Engineer: The target is a bacterial HU domain-containing protein: MANMLKALNTFRPKIKLAKTAGMKQVVEFIASRTGLNKGQIQMVLAELADTVIFFNKQGQGVKLEGLGTYLPKIDTEGKISVSHRLDRYIKSALNVEGGFTGKIENRKNIGKSKEEFIAMWNEAHPDDPISLN

The starting minibinder is: SLSEEERRERLKQALQAAVSAFQRARSSSSSGSESGRRLIARAVSLASSAIAAALTGDPELFERKLRELQ

Predicted complex (target, then binder):
């Protein structure tokens, strides 16, 4: 039996991710923007990563201004993980007009209601409908 | 409004300040001391804002943070 989650997962807008930029691309981007030596850029990035590990190992969160906050967590099996809270600046920059230039699948469905997603599912899957009540 | 050359120079200065801050933290010898931890914390704050400034092209991200830490 189909449910609301199936309709959402099928029809909701989704970002179609491009290939992930690796460290080399990031360093080259910063170097071109600043004129700074690539080795110095790599050193700063490595020091930031090492600092997150240093403080998180001691149960201390790390706030990386402009990038976000890294907080250690533990599960019921005693396994340590790290959560990341996005800095407000990045969130704002992505949502200004023209800020996002990537590809969105199902773009035409932005703003549709739950009822509209259910209707779209029932039209596409008449043999497996979701109740509108 | 900034010229492209002014923006580039300010972003370069931001990253150079971050490099200098980490070098100072390393040369103060012990990261286990309270003063060493403060130098590392300062270096991290400057570096993250400098990287964010470089990635966004907005040197004010760093310069506001520098003023705040003074």
């Amino acid at each position: 039996m189909a449910n609301m989650l199936k309709a959402l997962n099928t029809f909701r807008p989704k970002i179609k991710l491009a290939k992930t930029a690796g460290m080399k691309q990031v360093v080259e981007f910063i170097a071109s923007r600043t004129g700074l030596n690539k080795g110095q850029i790599q050193m700063v990035l490595a020091e930031l990563a090492d600092t997150v590990i240093f403080f998180n190992k001691q149960g201390q969160g790390v706030k990386l201004e402009g990038l976000g906050t890294y907080l250690p967590k533990i599960d019921t099996e005693g396994k340590i993980s790290v959560s990341h809270r996005l800095d407000r600046y990045i969130k704002s920059a992505l949502n200004v007009e023209g800020g996002f230039t990537g590809k969105i699948e199902n773009r035409k469905n932005i703003g549709k209601s739950k009822e509209e997603f259910i209707a779209m599912w029932n039209e596409a899957h008449p043999d497996d409908p979701i109740s509108l009540n | 409004s900034l010229s492209e050359e002014e923006r580039r120079e300010r972003l370069k200065q931001a990253l150079q300040a971050a490099v200098s801050a980490f070098q100072r933290a390393r040369s103060s010898s012990s990261s286990g001391s309270e003063s060493g931890r403060r130098l590392i914390a300062r270096a991290v704050s400057l570096a993250s804002s400098a990287i964010a400034a470089a990635l966004t092209g907005d040197p004010e991200l760093f310069e506001r943070k520098l003023r705040e830490l003074q």

All structures and effects on binding here are computed predictions, not measurements.

In the binder's first helix, K12 rests against target T34 and F22 against target E47. Briefly, how does K12→Q/F22→R change binding?

Analyst: It erodes predicted binding, and the mutant has no reliable pose. Losing the aromatic ring may cost more packing than arginine can repay near the acidic target E47, though either replacement could be responsible. The starting design stays.

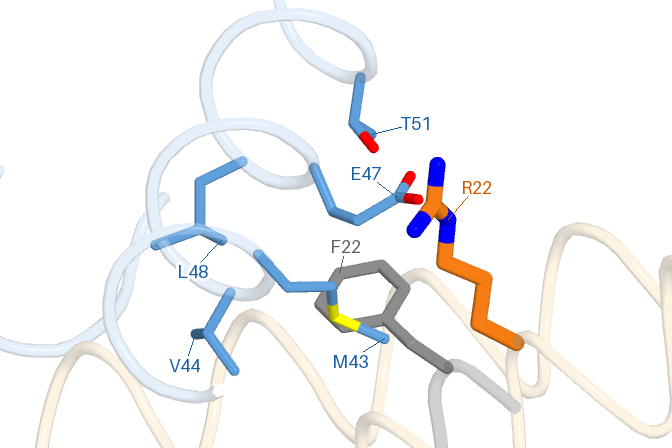
F22→R laid onto the earlier pose near target M43, V44, E47, L48 and T51, with the old side chain gray, the new one orange and target residues blue. The close-ups each come from a single predicted structure, whose polar contacts are dashed; only those that persist from model to model count as bonds in the text.

Engineer: Binder Q23 has no steady contact, while binder V44, in the second helix, touches target T51. What happens with Q23→I/V44→L?

Analyst: Predicted binding decreases, so both are dropped. No dependable pose emerges. Leucine may be too bulky beside target T51, but its effect can't be separated from its partner's.

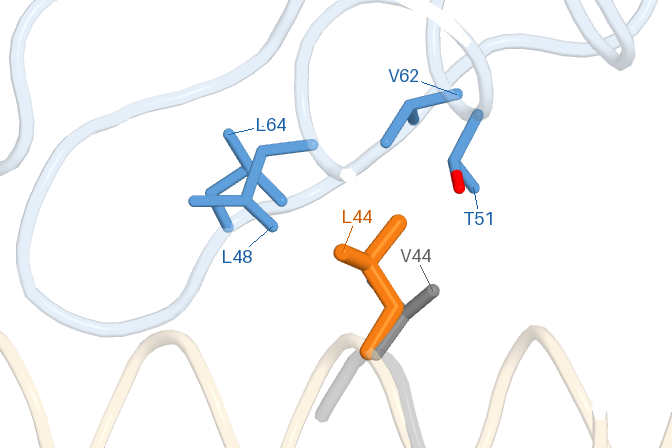
Binder V44→L near target L48, T51, V62 and L64.

Engineer: In the binder's second helix, A41 makes no lasting contact and S45 grazes target E65. Does A41→G/S45→I bind less well than the best design so far?

Analyst: No, it is predicted to bind better, and both are kept. Binder I45 settles against target T51, F55 and V62, while G41 brushes the first two. The pose shifts, and the first helix trades some contacts with target T34 and L36 for others, including Q40 and V44. Covering a largely hydrophobic patch with isoleucine plausibly helps, though glycine may contribute.

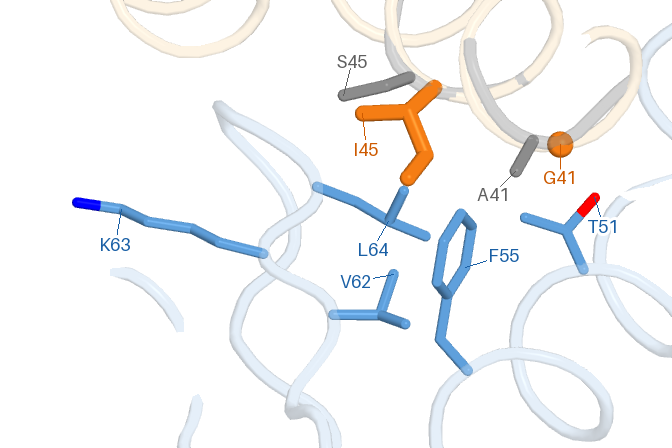
A41→G/S45→I near target T51, F55, V62, K63 and L64, with the old binder laid onto the new pose.

Engineer: Binder Q16 skims target L36. Binder L55 lies against target I30, R33 and T34, with a backbone hydrogen bond to R33, and third-helix E68 sits near the like-charged target E65. How does Q16→M/L55→N/E68→D affect recognition?

Analyst: Predicted recognition suffers, with no trustworthy pose, and none is kept. Asparagine may give up leucine's packing without offering target R33 an opposite charge, but the other replacements cloud that reading.

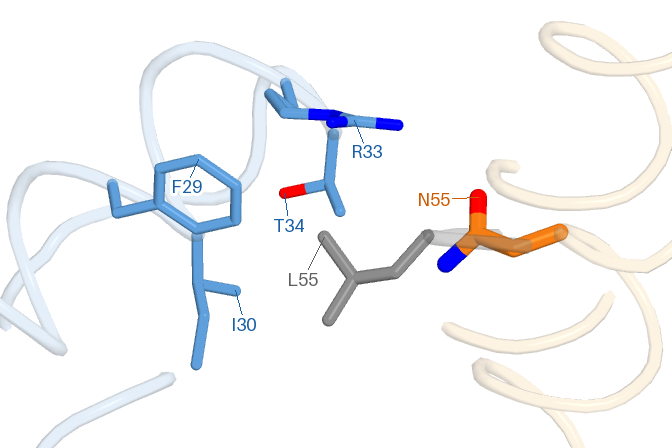
L55→N laid onto the earlier pose near target F29, I30, R33 and T34.

Engineer: Binder I45 contacts target T51, F55 and V62. What happens to binding in the I45→L mutant?

Analyst: It is expected to stay put. Leucine still reaches target T51 and F55, though not V62, and binder S49 loses target E65. The patch seems to accept either hydrophobic shape. We keep isoleucine.

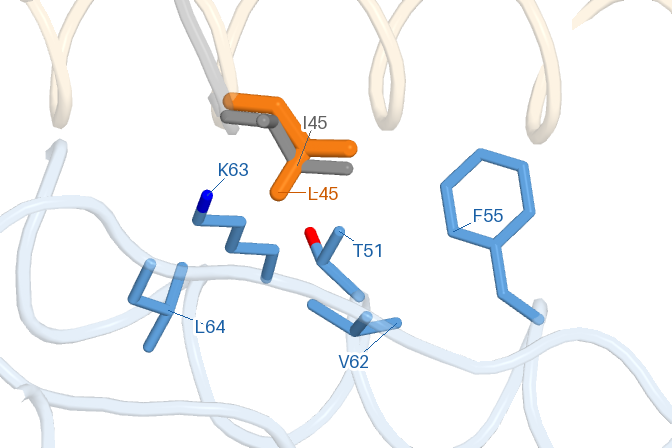
I45→L near target T51, F55, V62, K63 and L64.

Engineer: Binder R26 forms a salt bridge with target E47. Binder R38 leans on target F54 and hydrogen-bonds to target Q58. How does R26→F/R38→P change binding?

Analyst: It sharply erodes predicted binding, leaving no credible pose, and both are discarded. Phenylalanine cannot form the salt bridge, and proline, lacking a backbone amide hydrogen, may distort the second helix. Either could explain the loss.

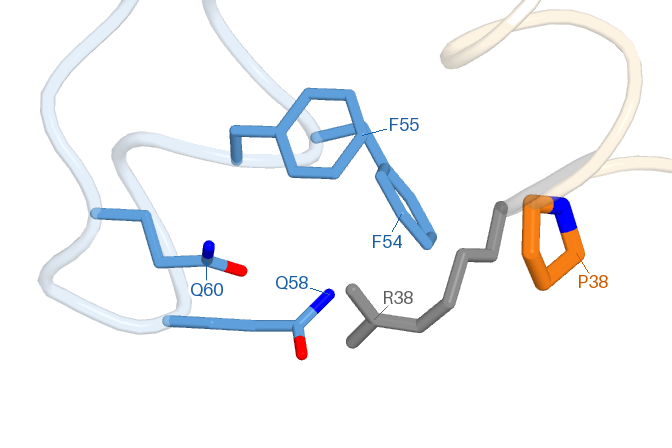
R38→P near target F54, F55, Q58 and Q60.

Engineer: L61, in the binder's third helix, touches target E65. Suppose I introduce L61→H. What happens?

Analyst: Predicted binding increases, making this the best design so far. Histidine has no steady target contact in this mutant, so the contacts don't explain the gain. A polar side chain may simply suit the surroundings of a glutamate better.

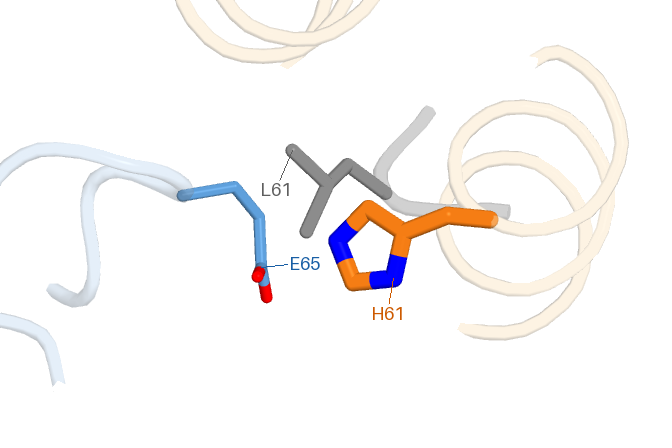
L61→H near target E65.

Engineer: Binder L15 nestles against target T34 and L36, and binder S49 meets target E65. Does L15→Y/S49→L bind less well than the best design so far?

Analyst: Yes, far less well in the prediction, so neither stays. There is no reliable pose to inspect. Both side chains grow, which suggests crowding at one or both sites.

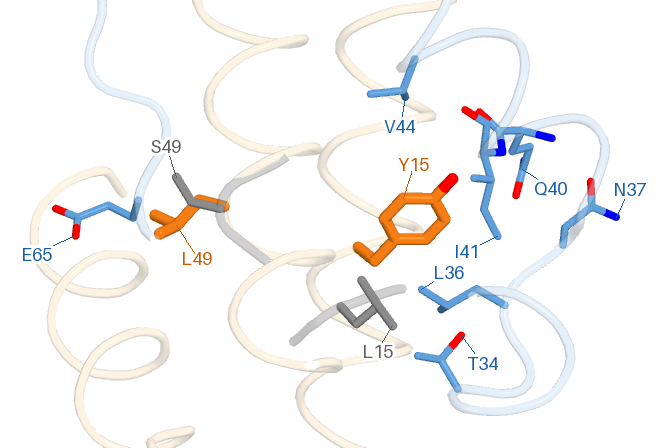
L15→Y/S49→L near target T34, L36, N37, Q40, I41, V44 and E65.

Engineer: Binder S49 still meets target E65, while P59, in the third helix, has no regular partner. What does S49→A/P59→A do to recognition?

Analyst: Modelled recognition suffers, and both are dropped. Binder A49 keeps touching target E65 and A59 gains nothing, so the contacts offer no explanation. Removing proline might alter how the third helix begins.

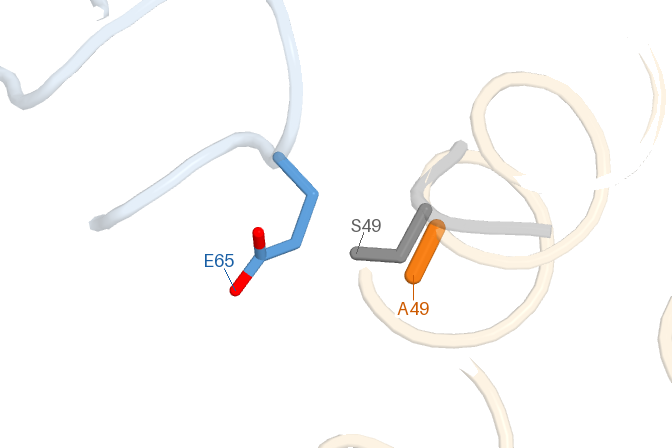
S49→A near target E65.

Engineer: Binder Q23 now hydrogen-bonds to target Q40 and rests on target M43, and binder R42 grazes target F55. What happens in the Q23→H/R42→P mutant?

Analyst: Binding is expected to go down steeply, with no convincing pose, and neither is kept. Proline within the second helix is a likely cause, although histidine may also forfeit the glutamine's hydrogen bond.

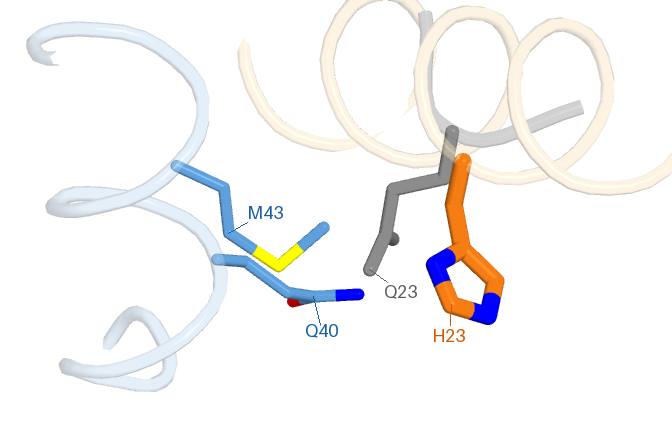
Q23→H near target Q40 and M43.

Engineer: In the binder's second helix, A47 touches target V44 and S49 touches target E65. How does A47→L/S49→G change binding?

Analyst: It boosts predicted binding, and both carry forward. Binder L47 only brushes target V44, and G49 has no steady contact. Elsewhere, binder Q16 gains a hydrogen bond to the backbone of target T34 and contacts with G35 and L36, while binder F22 and I51 lose some packing. The benefit may come from the helices resettling, since neither new residue adds contact itself.

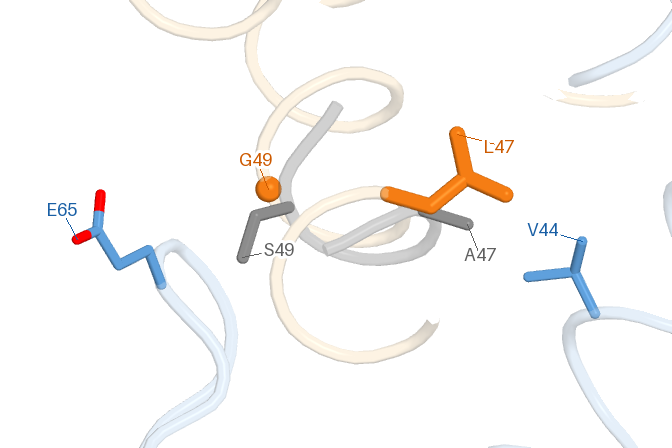
A47→L/S49→G near target V44 and E65.

Engineer: Binder V19 contacts target L36 and Q40, binder A52 skims target E65, and binder L55 lies against target I30 and R33. How does V19→I/A52→H/L55→E affect recognition?

Analyst: Predicted recognition improves, and all three are kept. Binder I19 fits against target Q40, M43 and V44, H52 reaches target E65, G66 and Y89, and E55 forms a salt bridge with target R33. Binder E4 also pairs with that arginine and binder R8 rests against it. Target T34 gains binder L11 but loses L15 and the Q16 hydrogen bond. Fuller packing and complementary charge are plausible reasons, though no single replacement can take the credit.

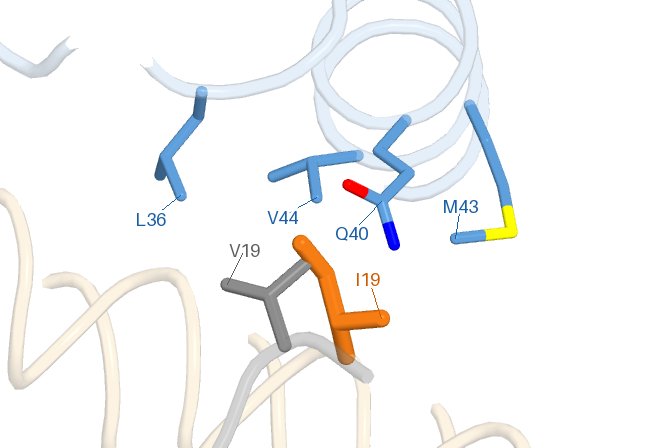
V19→I near target L36, Q40, M43 and V44.

Engineer: Binder I45 now sits against target F55 and V62. What happens if I introduce I45→E?

Analyst: Predicted binding decreases greatly, and no dependable pose remains. This replacement comes alone, so the loss belongs to it. Burying a carboxylate against hydrophobic side chains probably strips away its water with nothing in return. Isoleucine stays.

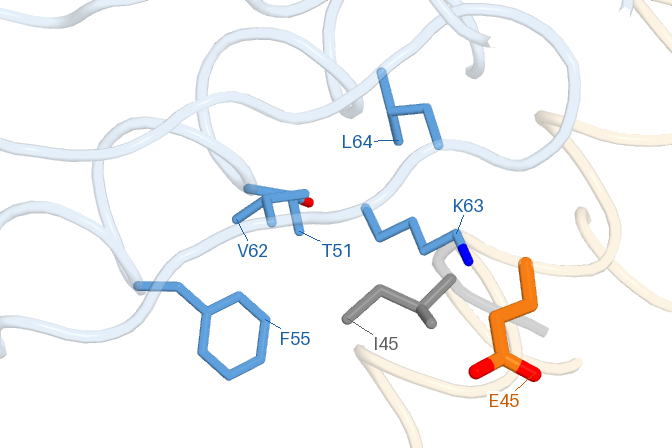
I45→E near target T51, F55, V62, K63 and L64.

Engineer: Early in the binder's second helix, E34 and R38 both touch target F54, and R38 hydrogen-bonds to target Q58. Does E34→Y/R38→Y bind less well than the best design so far?

Analyst: No, it is predicted to bind about as well. Both tyrosines meet target F54, and Y38 also reaches target F55, but the hydrogen bond is gone. Aromatic packing may roughly offset that loss. Neither is adopted.

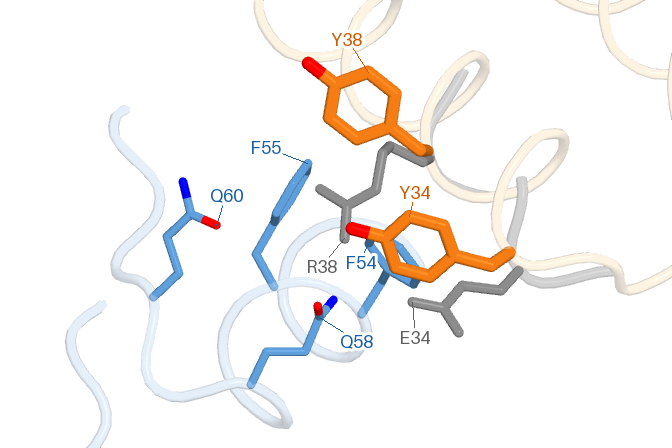
E34→Y/R38→Y near target F54, F55, Q58 and Q60.

Engineer: Binder F22 contacts target V44 and E47, binder R38 engages target F54 and Q58, and binder L39 has no steady partner. What does F22→I/R38→Y/L39→N do to recognition?

Analyst: Predicted recognition looks essentially the same, so the best design so far stands. Binder I22 meets target M43 and V44, Y38 meets target F54 and F55, and N39 remains uninvolved. Binder R26 and I45 pick up packing while L15 loses some. Position 22 apparently can do without a ring in this combination.

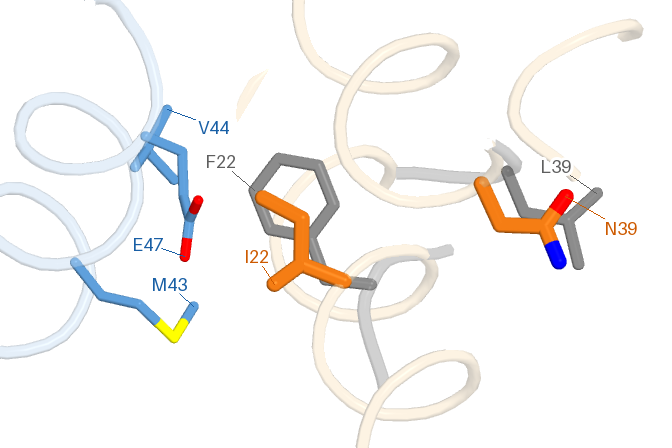
F22→I and L39→N, shown with target M43, V44 and E47.

Engineer: Binder L11, in the first helix, rests on target T34, and binder E34 on target F54. What happens in the L11→I/E34→Y mutant?

Analyst: Binding is expected to go down, and both are dropped. Binder I11 only grazes target R33 and T34. Binder Y34 keeps target F54 and hydrogen-bonds to Q58, while binder R38 loses its own bond to that glutamine. The salt bridge from binder E4 to target R33 also disappears. These losses may outweigh the new bond.

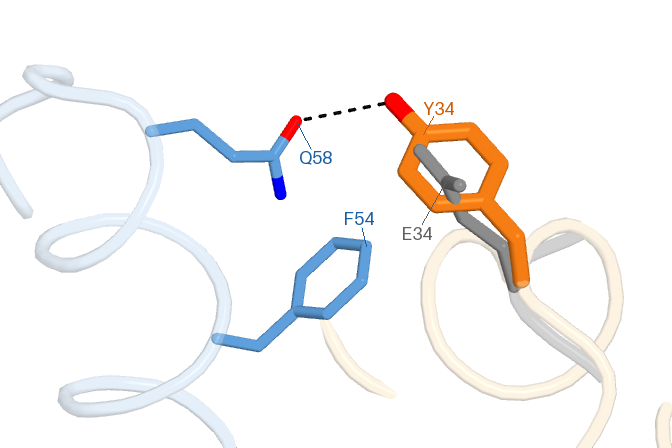
E34→Y near target F54 and Q58.

Engineer: With binder L11 back against target T34, how does L11→I alone change binding?

Analyst: It leaves predicted binding about as is, so leucine stays. Isoleucine again just brushes target R33 and T34. Binder R7 approaches the like-charged target R33, and binder R37 gains a hydrogen bond to the backbone of target D50. The previous loss therefore seems to need E34→Y, perhaps through competition with binder R38, since that tyrosine is tolerated when R38 is also replaced.

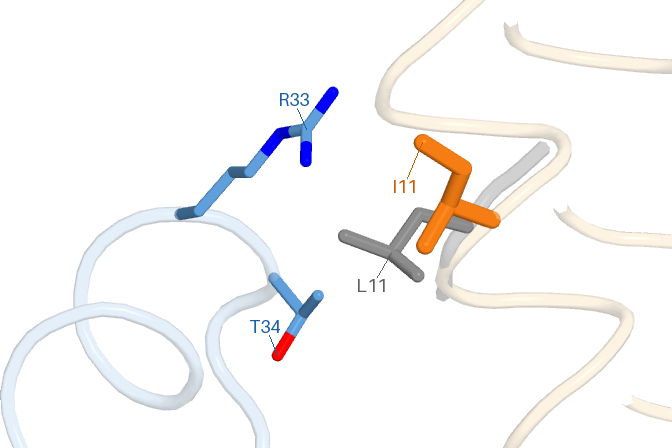
L11→I near target R33 and T34.

Engineer: Which design is best overall?

Analyst: The one carrying V19→I/A41→G/S45→I/A47→L/S49→G/A52→H/L55→E/L61→H. Its predicted binding is far better than the starting design's, and its interface is modelled with confidence. Its sequence is: SLSEEERRERLKQALQAAISAFQRARSSSSSGSESGRRLIGRAVILLSGAIHAAETGDPEHFERKLRELQ

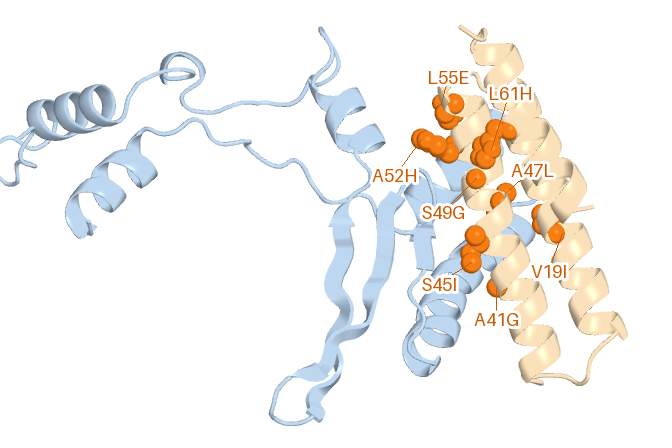
The whole final complex, with the target pale blue, the binder pale orange and side chains that differ from the start as orange spheres.

Engineer: What does this target want from a binder?

Analyst: The predictions favor a hydrophobic centre carried by the binder's first two helices. The clearest case is position 45, where isoleucine or leucine suits the patch around target F55. Binder L15, I19 and F22 gather around target V44, binder L11 covers target T34, and binder V44 lies against target E47, L48 and T51.

Around that centre, they favor complementary polar groups, though these are not isolated one by one. Binder E4 and E55 pair with target R33, R26 pairs with target E47, and R38 hydrogen-bonds to target Q58. Near target E65, binder S48 bonds to the backbone, H52 supplies packing, and H61 forms a hydrogen bond in the final model.

The predictions strongly disfavor glutamate at binder position 45. With less certainty, because the replacements come in groups, they also argue against proline within the second helix, losing the R26 salt bridge, arginine at 22, asparagine at 55, and extra bulk at 15, 44 or 49.